# Nanobody designs against the bacterial toxin RelE

The starting design is a nanobody that sets all three CDR loops against a mostly helical face of RelE, the toxin of a bacterial addiction module. All structures are computed, and their implications for binding are estimates that no experiment has tested.

Target sequence: MKLLRFLGDSLTCLREFPEDAKHDAGYQLDKVQRGEQPDDFKPMPSIGKGVEEIRVRDDSGTFRVIYTARLANAVYVLHAFQKKTQATAKRDIELAKKRFIELARGAQ

Starting nanobody: EVKLVESGGGLVQPGGSLRLSCAASGGTIVLFAMGWYRQTPGKQRDLVADISDRGSTNYGDSVKGRFTISRDNTKNTVYLQMNSLKPEDTAVYYCARQGPTSSGFRGRTYDYWGQGTQVTVSS

Numbering is sequential along each chain, not by an antibody scheme. In CDR1, Thr28, Val30, Leu31 and Phe32 lie where the target's helices meet its strands. In CDR2, Asp53 and Arg54 engage target Arg15 and Lys22, while CDR3 reaches target His23, Tyr27 and Asp30. Each design is made from the best so far, called the parent.

1. Gly27Lys and Leu31Tyr change two CDR1 residues: the glycine grazes target Met1, Asp30 and Gln33, and the leucine rests against target Leu14 and Lys22. Once both are introduced, the predicted interaction weakens sharply. No reliable bound arrangement emerges. Either larger side chain could crowd the interface, but their effects cannot be separated.

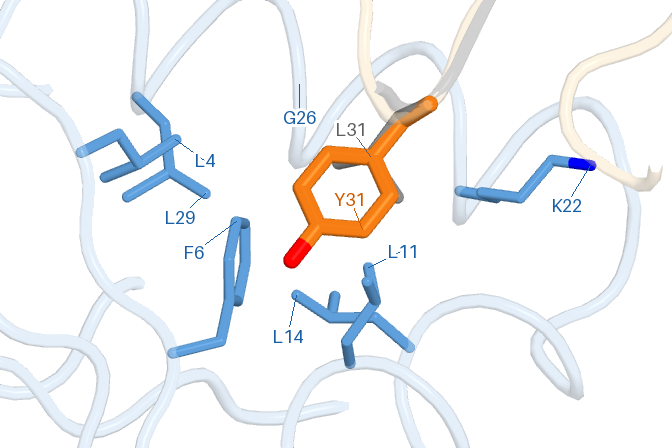
Leu31Tyr is overlaid on the parent's pose near target Leu14 and Lys22, with the old side chain gray, the new one orange and target residues blue. Each close-up shows one of several predicted models, with close polar atoms joined by dashes; the text counts only contacts that most of the models share.

2. Gly27Asp alone places an acid at the glycine beside target Met1, Asp30 and Gln33. Introduced into the parent, it produces a large loss in predicted binding. The binder's placement becomes uncertain, perhaps because the loop needs glycine's small size or backbone freedom.

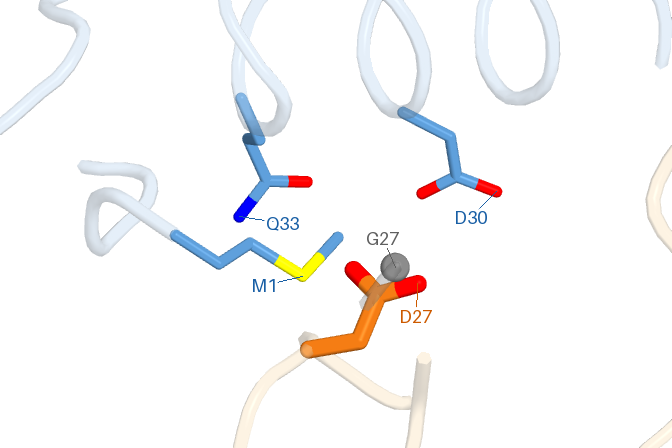
Gly27Asp is shown with target Met1, Asp30 and Gln33.

3. Thr28Asp in CDR1 comes with Pro100Thr in CDR3. Thr28 touches target Leu4 and makes backbone hydrogen bonds to target Asp30 and Gln33, while Pro100 lies against target Tyr27. In silico, affinity improves greatly over the parent, and both mutations carry forward. The new residues keep the same packing partners and the bond to Gln33 disappears, so the contacts do not explain the gain.

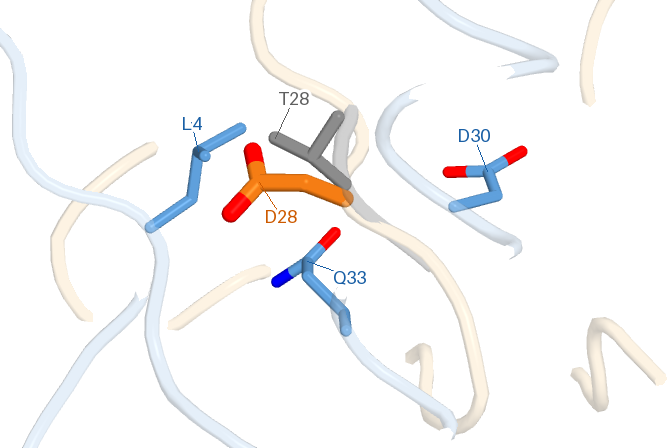
Thr28Asp is shown with target Leu4, Asp30 and Gln33.

4. Val30Ser and Arg54Gly replace a CDR1 valine nestled against target Phe6 and Leu11, and a CDR2 arginine that lies along target Arg15 and hydrogen-bonds to its backbone. Compared with the parent, the pair produces much looser predicted binding. Ser30 keeps the valine's neighbours, Gly54 only brushes Arg15, and CDR1 loses backbone bonds to target Arg34 and Asp30. A hydroxyl on a hydrophobic patch and the missing arginine could both contribute.

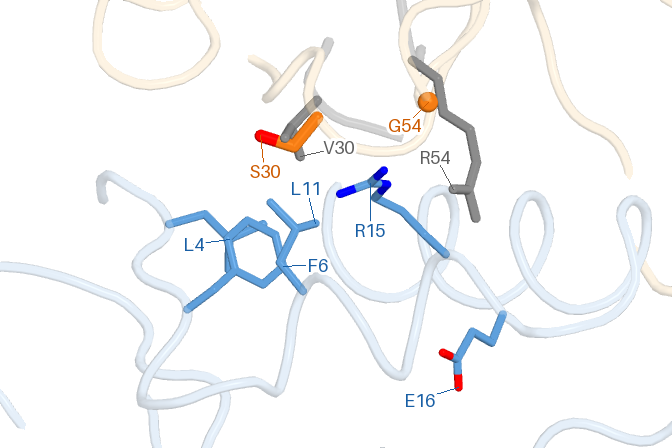
Val30Ser and Arg54Gly are shown with target Phe6, Leu11 and Arg15.

5. Asp28Met replaces the acid touching target Leu4, and Thr100Pro restores proline where threonine meets target Tyr27. Once they are introduced, the modelled interaction strengthens, and this design becomes the parent. Met28 keeps the backbone bond to target Asp30 and spreads across target Leu4, Gly26 and Leu29. Pro100 just reaches target Asp20, to which binder Thr101 gains a backbone hydrogen bond. The benefit could come from either loop.

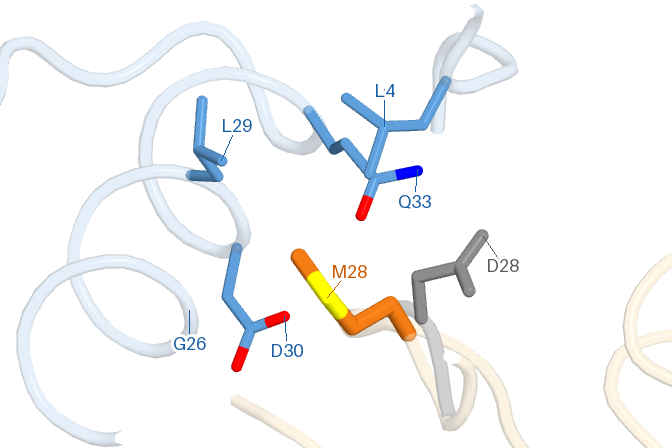
Asp28Met is shown with target Leu4, Gly26, Leu29 and Asp30.

6. Phe32Tyr adds a hydroxyl to the CDR1 ring seated on target His23 and Gly26, and Arg54Gly removes the side chain on target Arg15. Introduced into the parent, they produce a large loss in computed binding. Tyr32 keeps its seat and hydrogen-bonds to the backbone of target His23 and Tyr27, but Gly54 holds no lasting contact and binder Thr101 loses its bond to target Asp20. The new bonds apparently cannot offset these losses, though the tyrosine may carry its own cost.

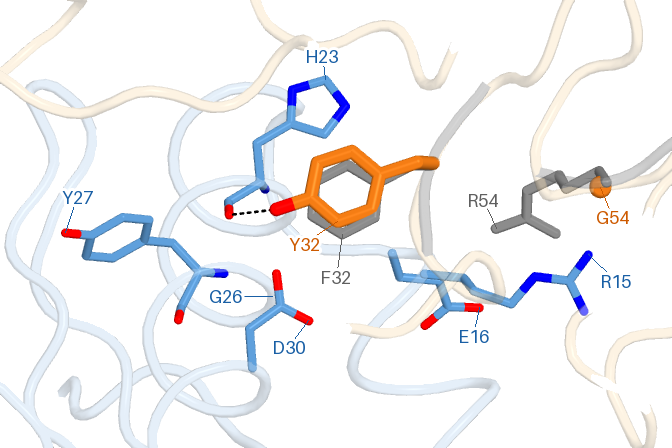
Phe32Tyr and Arg54Gly are shown with target Arg15, His23, Gly26 and Tyr27.

7. Ser52Thr adds a methyl group to a CDR2 residue with no persistent target contact. In silico, affinity declines relative to the parent. Thr52 also stays off the target, and the backbone bond from binder Thr101 to target Asp20 is lost. Direct contacts offer no explanation, but the branched side chain might disturb the loop's shape.

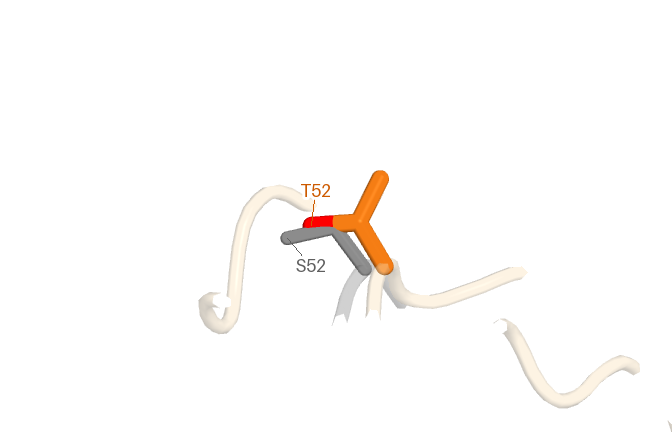
Ser52Thr is shown with no target residue close enough to draw.

8. Leu31Asp and Arg54Ser replace the leucine against target Leu14 and Lys22 and the arginine against target Arg15. Compared with the parent, they produce far looser predicted binding. The complex is too uncertain to assign contacts. Burying a charge in the leucine's place is probably costly, and serine lacks arginine's reach.

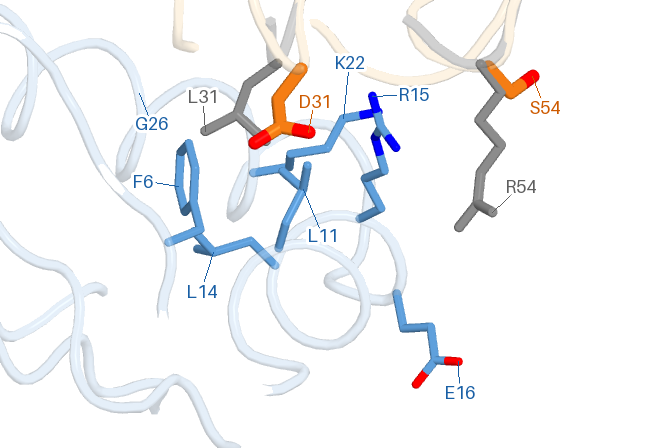
Leu31Asp and Arg54Ser are overlaid on the parent's pose near target Leu14, Arg15 and Lys22.

9. Arg97Lys alters the CDR3 residue that forms a salt bridge with target Asp30. Once it is introduced, the predicted interaction weakens. Lys97 finds no stable partner, and the binder also loses links from Asp53 to target Arg15 and from Thr101 to target Asp20. Positive charge alone seems insufficient, and the bridge probably needs arginine's longer, forked side chain.

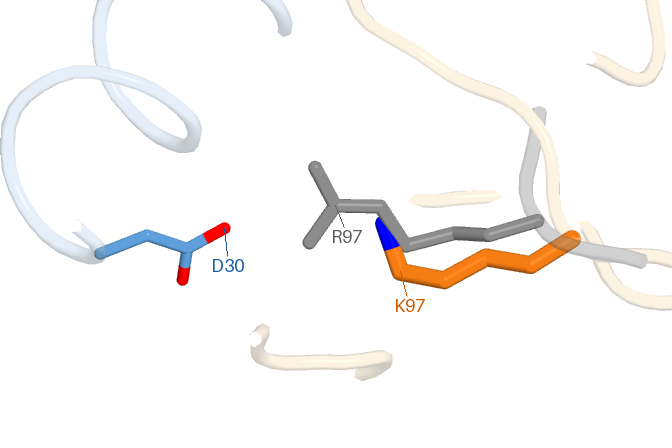
Arg97Lys is shown with target Asp30.

10. Asp111Lys reverses the charge of a CDR3 residue that makes no sustained contact with the target. Introduced into the parent, it produces a gain in predicted binding and is carried forward. Lys111 only skims target Tyr27, but binder Met28 gains a backbone bond to target Gln33. Binder Thr101 now packs against target Asp20 and shifts its backbone bond to target Asp24. The benefit may be indirect, through a resettled loop or a better charge match to this acidic stretch.

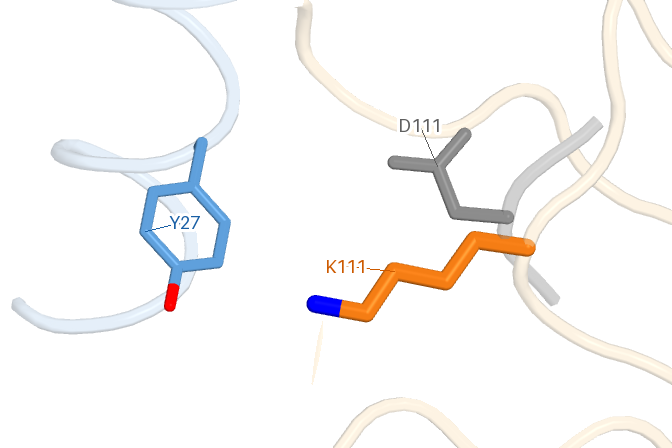
Asp111Lys is shown with target Tyr27.

11. Gly27Tyr enlarges the glycine near target Met1, Asp30 and Gln33, while Phe32Leu replaces the ring on target His23 and Gly26. In silico, affinity falls far below the parent's. No dependable docking results. Crowding at binder position 27 would fit the earlier designs, and losing the flat ring may add to it.

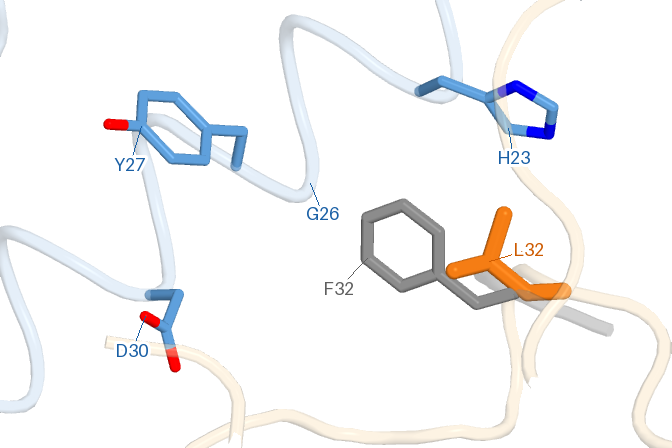
Phe32Leu is shown with target His23, Gly26, Tyr27 and Asp30.

12. Phe32Val and Pro100Ala shrink the phenylalanine on target His23 and Gly26 and the proline on target Tyr27. Compared with the parent, they produce much looser modelled binding. The binder has no well-defined position. The smaller residues probably cover this helix poorly, and alanine may also make CDR3 more flexible.

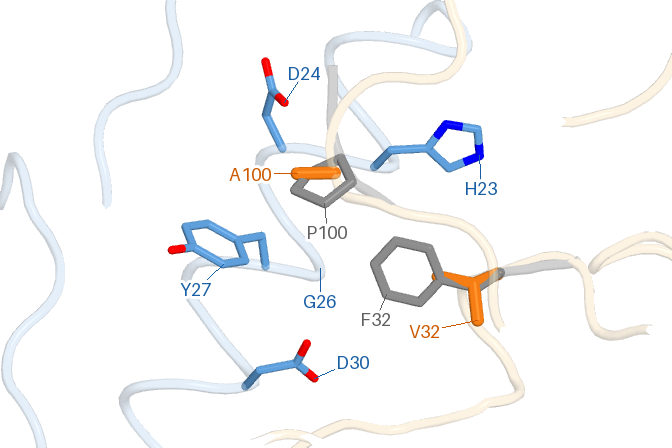
Phe32Val and Pro100Ala are overlaid on the parent's pose near target His23, Gly26 and Tyr27.

13. Phe32Tyr, at target His23 and Gly26, is paired with Asp53Arg. Binder Asp53 makes a salt bridge with target Lys22 and a backbone bond to target Arg15, while sitting near the like charge of target Glu19. Once both mutations are introduced, the predicted interaction weakens greatly, leaving no trustworthy geometry. Arginine might suit Glu19, but it would face Lys22 with a repelling charge. The tyrosine's share is again unresolved.

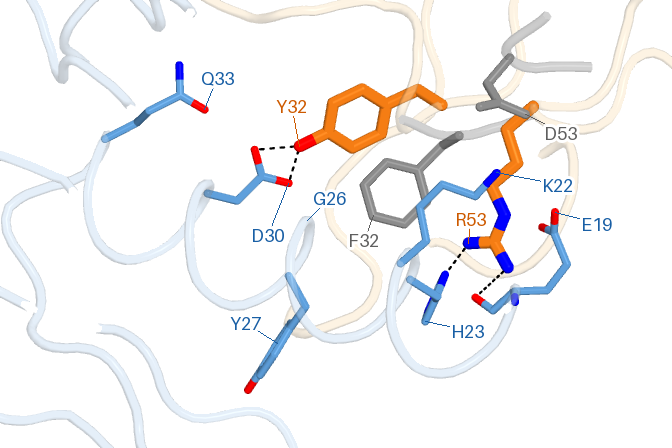
Asp53Arg and Phe32Tyr are shown with target Glu19, Lys22, His23 and Gly26.

14. Val30Ser changes the valine on target Phe6 and Leu11, and Thr101Val changes a CDR3 threonine that touches and hydrogen-bonds to target Asp20. Introduced into the parent, they produce a large loss in expected binding. Ser30 trades its hydrophobic contacts for a backbone bond to target Arg15. Val101 keeps its packing and its backbone bond to target Asp24, but loses the hydrogen bond to Asp20. Each site plausibly now has the opposite polarity to the one it prefers.

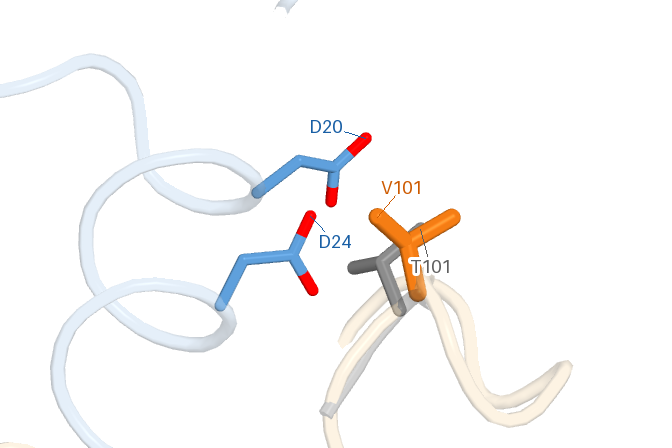
Thr101Val is shown with target Asp20 and Asp24.

15. Leu31Glu alone replaces the leucine lying against target Leu14 and Lys22. In silico, affinity declines steeply relative to the parent, and the bound position is unresolved. Although the lysine might seem to invite an acid, this site probably offers mainly its hydrocarbon stem, alongside Leu14.

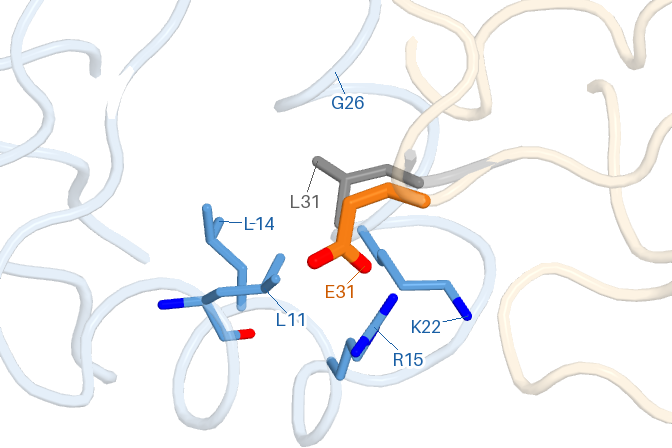
Leu31Glu is overlaid on the parent's pose near target Leu11, Leu14 and Lys22.

16. Met28Ser shortens the side chain spanning target Leu4, Gly26 and Leu29. Compared with the parent, it produces roughly equivalent predicted binding, and the parent is retained. Ser28 gives up that packing but keeps the backbone bonds to target Asp30 and Gln33, suggesting that methionine's extra contacts add little.

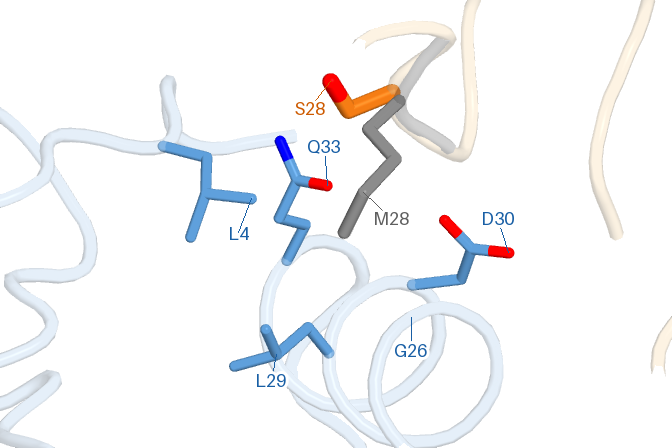
Met28Ser is shown with target Leu4, Leu29, Asp30 and Gln33.

The best overall is design 10, which differs from the start by Thr28Met and Asp111Lys. Its interface is modelled with confidence, and it is predicted to bind far better than the starting nanobody.

Final sequence: EVKLVESGGGLVQPGGSLRLSCAASGGMIVLFAMGWYRQTPGKQRDLVADISDRGSTNYGDSVKGRFTISRDNTKNTVYLQMNSLKPEDTAVYYCARQGPTSSGFRGRTYKYWGQGTQVTVSS

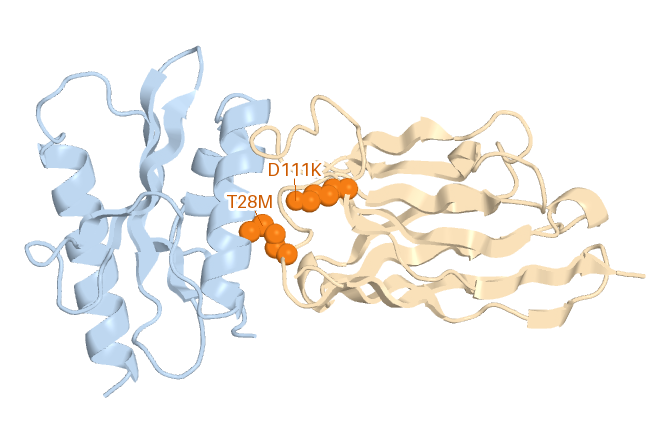
The final complex shows the target in pale blue and the binder in pale orange, with the Thr28Met and Asp111Lys side chains as orange spheres.

The predictions favor a hydrophobic CDR1 core, with Val30 on target Phe6 and Leu11, Leu31 on target Leu14 and Lys22, and Phe32 on target His23 and Gly26. Around it they favor specific polar partners: Asp53 for target Lys22, Arg54 for target Arg15, Arg97 for target Asp30 and Thr101 for target Asp20. Of these binder residues, only Leu31 and Arg97 are tested singly, so the case for the others is less certain.

Binder position 28 accepts varied side chains, all retaining a backbone bond to target Asp30, and position 111 does better with lysine than aspartate. The predictions argue against replacing binder Gly27, putting an acid at 31, shrinking the ring at 32, or assuming that conservative swaps such as Ser52Thr and Arg97Lys are harmless.